Student: The target is a stress-response A/B barrel domain-containing protein from Actinomycetes.

Target sequence: MLEHYVLFAAAEGRDADLETALAEFTDAIAGDCAALHEISWGRNINPSGLQRGFGHGCLARLDDDGLSQYWDHPAHQRLLGQLDELCSERFAMDHHSGIATAATNLETPTTRSTR

Starting nanobody: QWQLVESGGGLVQAGGSLRLSCTASGFTVRPYAVGWYRQTAGNEREWVAWIYRAGSIVYADSVKGRFTISRDNAKNTVYLQMNSLKPEDTAVYYCAARSYNRRIYKLYDYWGQGTPVTVSS

Tutor: All structures and effects discussed here come from computation rather than experiment.

Student: Numbering each chain sequentially, what does W50D do in the binder's CDR2?

Tutor: It is expected to hurt, so the starting design remains the current lead. W50 hydrogen-bonds to the backbone of target D32 and rests against A34. The mutant has no reliably modelled pose, perhaps because it trades a broad ring for a negative charge near D32.

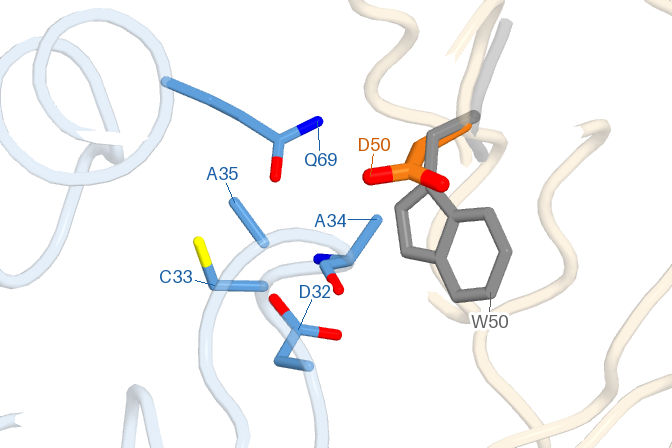
W50D overlaid on the earlier pose, with the old side chain gray, the new one orange and target residues, including D32 and A34, blue. The close-ups each come from a single predicted structure, whose polar contacts are dashed; the text counts only contacts that most of the models share.

Student: What about R98K in CDR3?

Tutor: This replacement is predicted to be beneficial and is carried forward. Arginine touches target G31 and hydrogen-bonds to the A34 backbone. Lysine keeps both, packs against C33 and A34, and also bonds to the L36 backbone. Its slimmer tip may fit this target loop better.

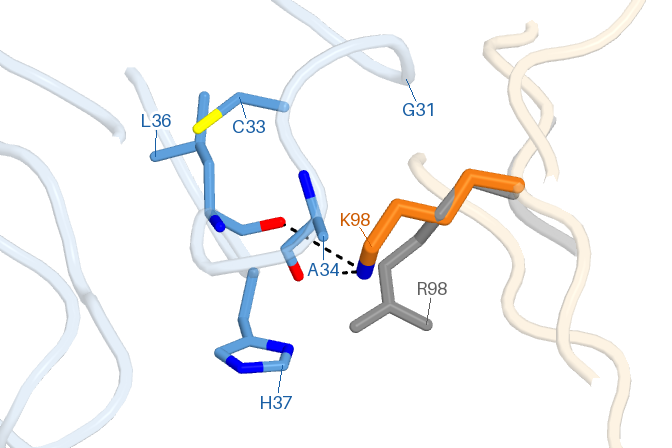
R98K beside target G31, C33, A34 and L36.

Student: And A33N in CDR1?

Tutor: It is predicted to be strongly deleterious, so alanine stays. Binder A33 sits against target D32, and the mutant cannot be placed with confidence. There is probably too little room for asparagine.

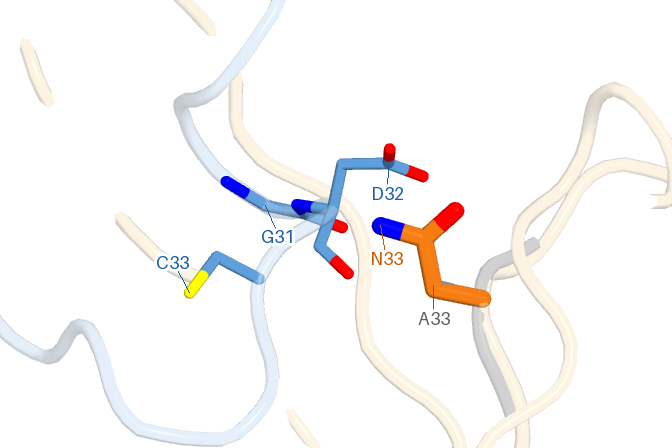
A33N on the earlier pose, near target G31, D32 and C33.

Student: How does Y105R in CDR3 fare?

Tutor: It is predicted to be neutral and is not kept. Tyrosine has no consistent target contact here, and arginine only grazes T26, S40 and W41. Binder Y100 gains packing and a hydrogen bond with target D27, without a net benefit.

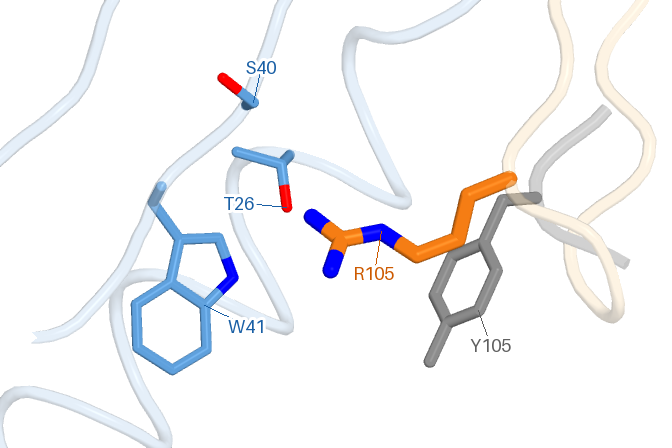
Y105R with target T26, S40 and W41.

Student: What happens with L107K, further along CDR3?

Tutor: That is expected to hurt badly. Leucine lies against target A30, G31, L36 and H37, whereas lysine yields no dependable pose. Putting a charge into that packed spot is likely costly.

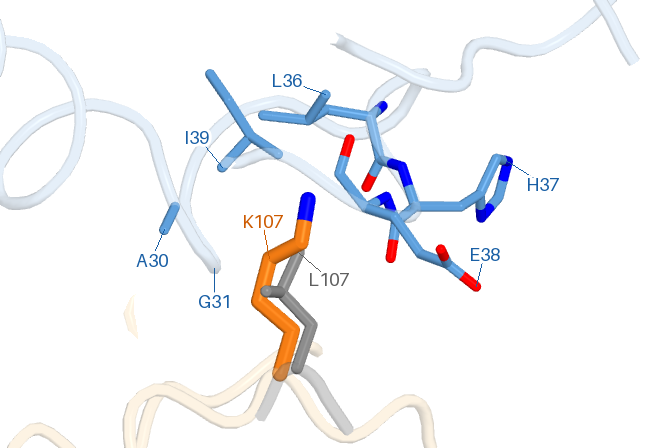
L107K on the earlier pose, among target A30, G31, L36 and H37.

Student: And R53N in CDR2?

Tutor: The prediction is strongly deleterious. R53 hydrogen-bonds to the target backbone at A28, A30 and G31, and holds D32 through a salt bridge, packing and a bond from its own backbone. The mutant's placement is uncertain; short, neutral asparagine presumably lacks the necessary reach and charge.

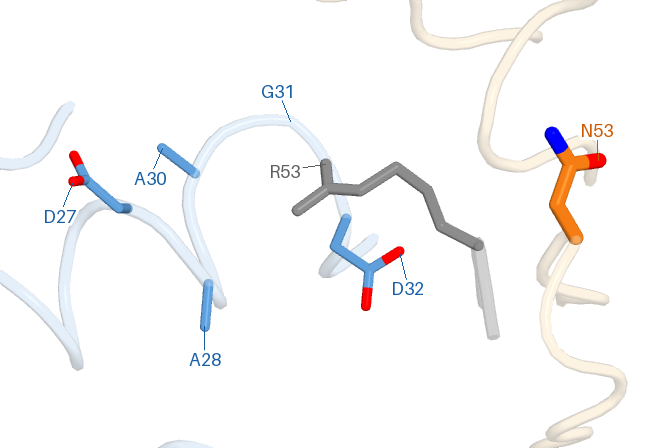
R53N on the earlier pose, facing target A28, A30, G31 and D32.

Student: What does Y100W do in CDR3?

Tutor: It is expected to help, and this mutant becomes the current lead. Tyrosine touches only target A30, while tryptophan also covers T26 and D27 and hydrogen-bonds to D27. The larger ring's coverage seems to outweigh the loss of binder R53's bond to the target G31 backbone.

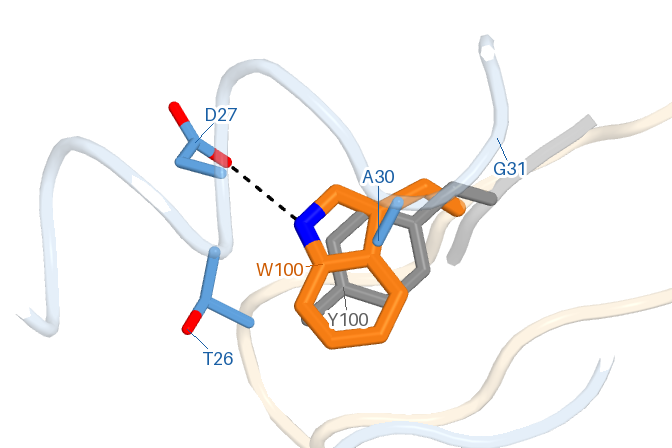
Y100W beside target T26, D27 and A30.

Student: How about P31N in CDR1?

Tutor: No real change is expected, so proline stays. Neither side chain engages the target consistently, which may explain the indifference, although binder R53 regains its bond to target G31.

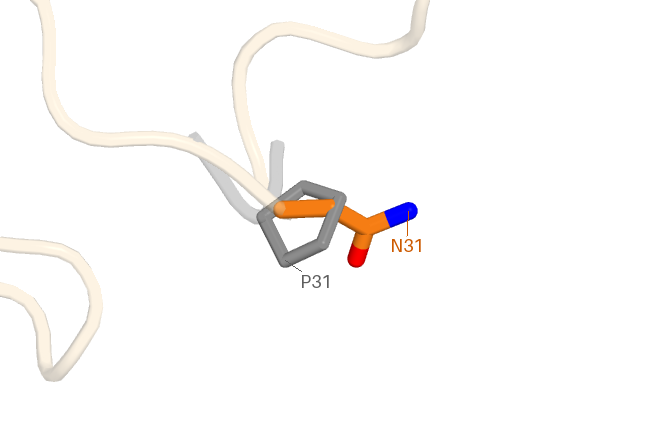
P31N, with no target residue close enough to draw.

Student: What is the prediction for Y105D?

Tutor: It is expected to hurt severely. In the current lead, Y105 now packs against target T26 and W41 and hydrogen-bonds to W41. Aspartate gives no trustworthy pose. It offers little packing surface, and its charge may be unwelcome near target D27.

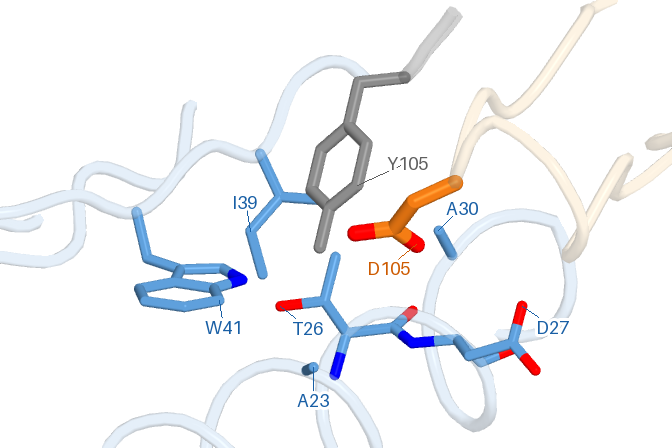
Y105D on the earlier pose, near target T26, D27 and W41.

Student: And R102Y, also in CDR3?

Tutor: This one is predicted to be highly deleterious. R102 leans on target D27 and forms a salt bridge with it. Tyrosine cannot supply that charge pairing, a plausible reason why the mutant has no convincing pose.

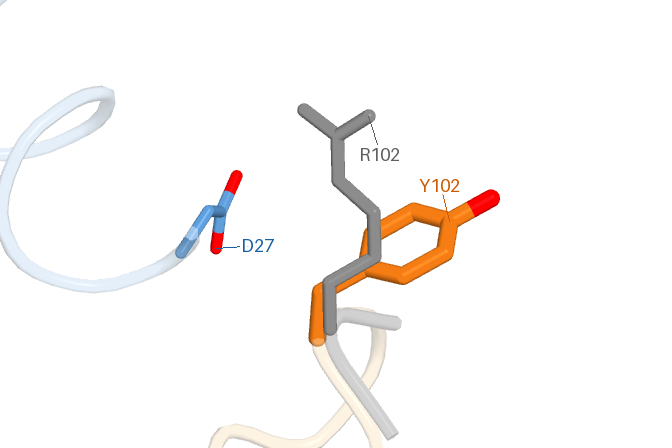
R102Y beside target D27.

Student: What does Y105N do?

Tutor: It is expected to hurt. Asparagine exchanges tyrosine's contacts with target T26 and W41 for a hydrogen bond to the I39 backbone. Binder W100 also loses its T26 packing and D27 bond. Gains at binder Y52, R53 and L107 apparently cannot make up for the smaller side chain.

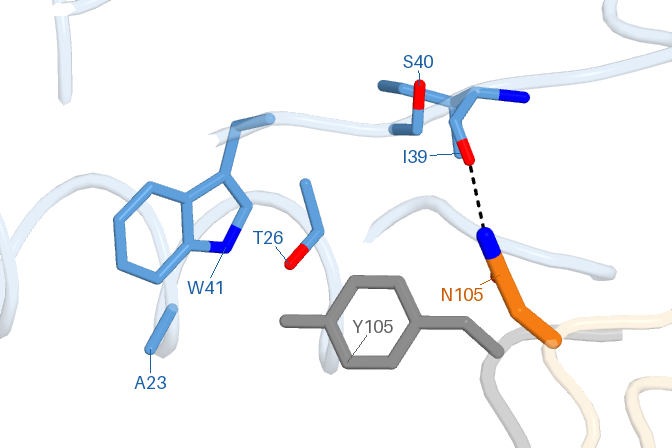
Y105N with target T26, I39 and W41.

Student: What if K98R puts arginine back?

Tutor: That is predicted to be strongly deleterious, so lysine stays. Arginine keeps the backbone bonds to target A34 and L36 but loses contact with C33, and binder D109 loses its hydrogen bond to target H37. A bulkier tip may fit less well, though these modest changes hardly explain so large an effect.

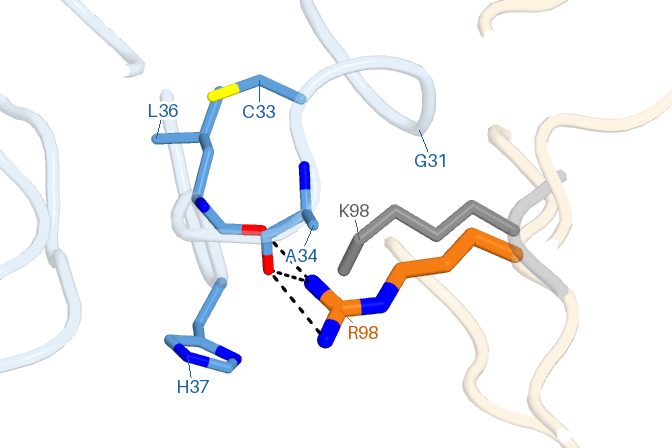
K98R beside target C33, A34, L36 and H37.

Student: How does L107T compare with the current lead?

Tutor: It is expected to hurt greatly. Threonine retains leucine's contacts with target A30 and H37, adding G31 and a bond to the H37 backbone, while binder R53 regains its G31 bond. However, binder W100 and D109 lose their hydrogen bonds to target D27 and H37. A small polar residue may support its neighbours poorly.

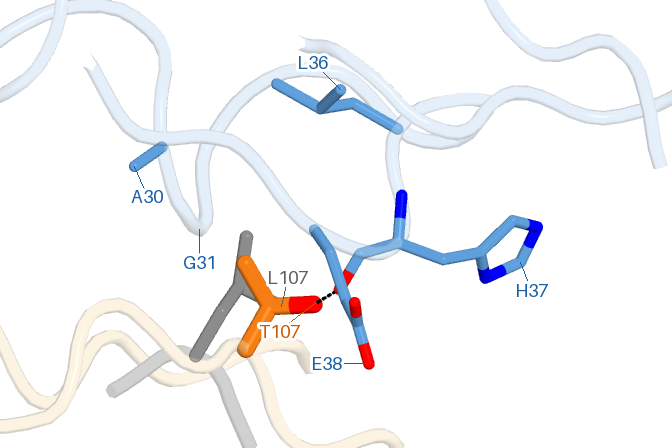
L107T among target A30, G31 and H37.

Student: What about A54S/Y105R, in CDR2 and CDR3?

Tutor: Together they are predicted to be beneficial, and both enter the current lead. Neither alanine nor serine at binder position 54 makes a lasting target contact. R105 gives up tyrosine's contact with target T26, but lies against W41 and hydrogen-bonds to its backbone. Y105R alone is neutral in an earlier background and A54S is never isolated, so neither can take the credit.

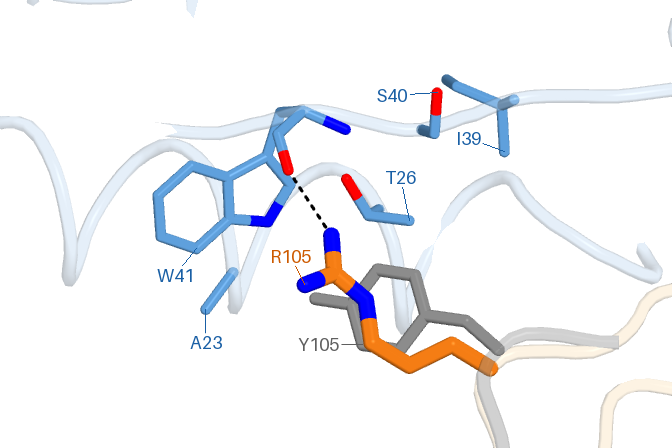
Y105R with target T26, I39, S40 and W41.

Student: And Y52K in CDR2?

Tutor: The replacement is predicted to be deleterious. Tyrosine spans target D32 and H73, while lysine touches only D32 and forms no salt bridge. Binder W100 gains contact with target I39, but binder L107 loses A30. The flat ring probably suits this surface better than a flexible charged chain.

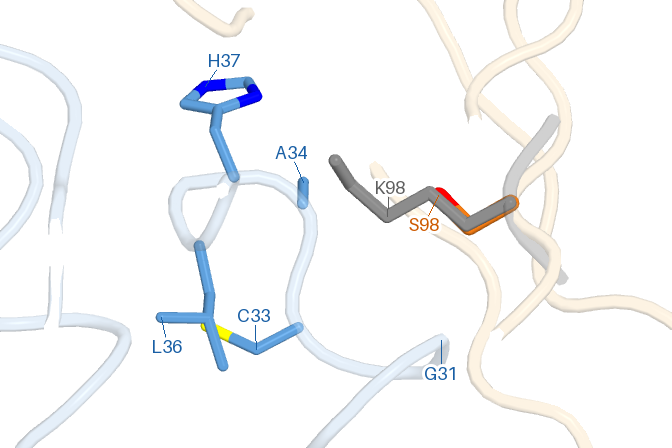
K98S on the earlier pose, near target G31, C33, A34, L36 and H37.

Student: And K98S, made from that same lead?

Tutor: It is expected to hurt badly. K98 packs along target G31, C33 and A34, and hydrogen-bonds to H37 and the backbone of A34 and L36. Serine is probably too short to reach them, and no reliable pose emerges.

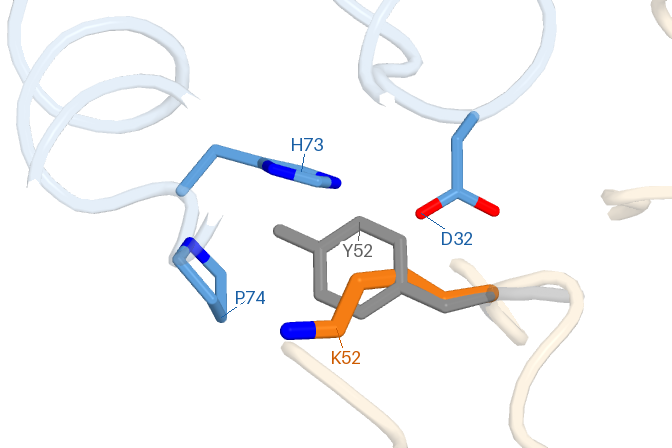
Y52K near target D32, H73 and P74, with the old binder laid onto the new pose.

Student: What does L107I do?

Tutor: It is predicted to be neutral, so leucine stays. Isoleucine preserves packing against target A30, L36 and H37 and adds E38. Binder R53 gains a bond to target G31, and binder R105 a T26 bond and a D27 salt bridge, without net gain. Similar size and hydrophobicity likely explain the tolerance.

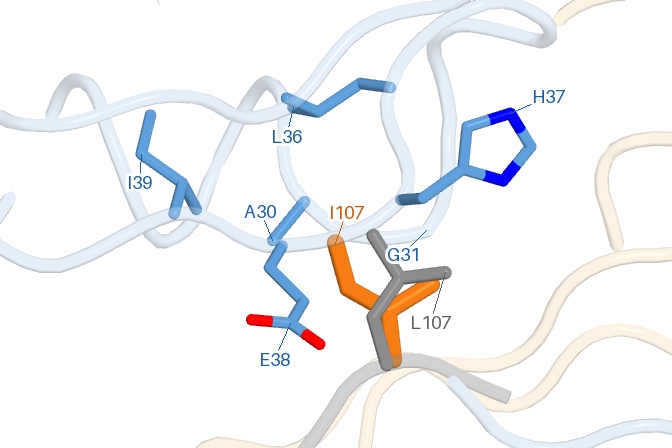
L107I near target A30, L36, H37 and E38, with the old binder laid onto the new pose.

Student: And Y52L/L107H?

Tutor: The pair is expected to hurt severely. Binder Y52 rests on target D32 and H73, and binder L107 on A30, L36 and H37. The mutant cannot be confidently positioned; either replacement, or both, could disturb that packing.

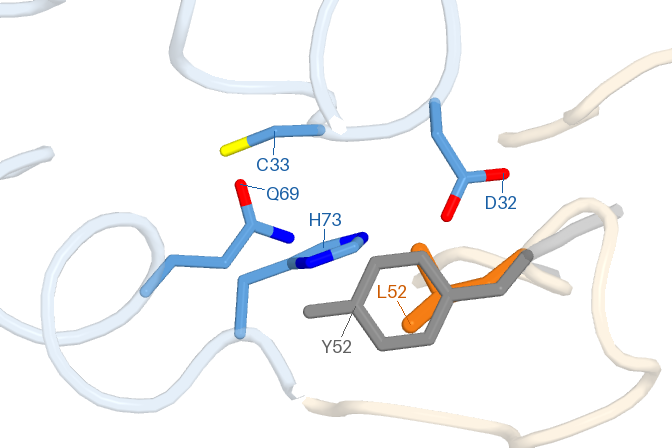
Y52L on the earlier pose, near target D32 and H73.

Student: Which design ranks best overall?

Tutor: The one carrying A54S/R98K/Y100W/Y105R. It is predicted to be far better than the start, with moderate confidence in its modelled interface.

Its sequence: QWQLVESGGGLVQAGGSLRLSCTASGFTVRPYAVGWYRQTAGNEREWVAWIYRSGSIVYADSVKGRFTISRDNAKNTVYLQMNSLKPEDTAVYYCAAKSWNRRIRKLYDYWGQGTPVTVSS

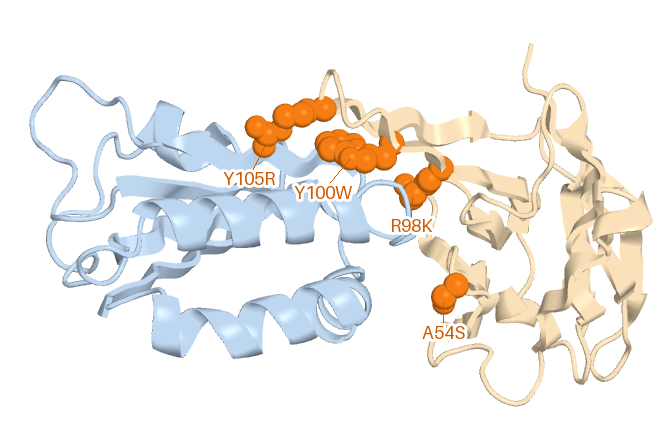
The final complex, with the target pale blue, the binder pale orange and side chains that differ from the start as orange spheres.

Student: What does this target want from a binder?

Tutor: The predictions favor long, positive side chains facing its acidic residues and exposed loop backbone: binder R53 at target D32, R102 at D27, and lysine rather than arginine or serine at 98, along G31 to H37.

Around these, they favor aromatic rings at binder positions 50 and 52, tryptophan at 100, small alanine at 33, and leucine or isoleucine at 107. Position 105 suits tyrosine or arginine, both long enough to lie against target W41. They disfavor aspartate at 50 or 105, neutral replacements for R53 and R102, and lysine or threonine in the hydrophobic position at 107.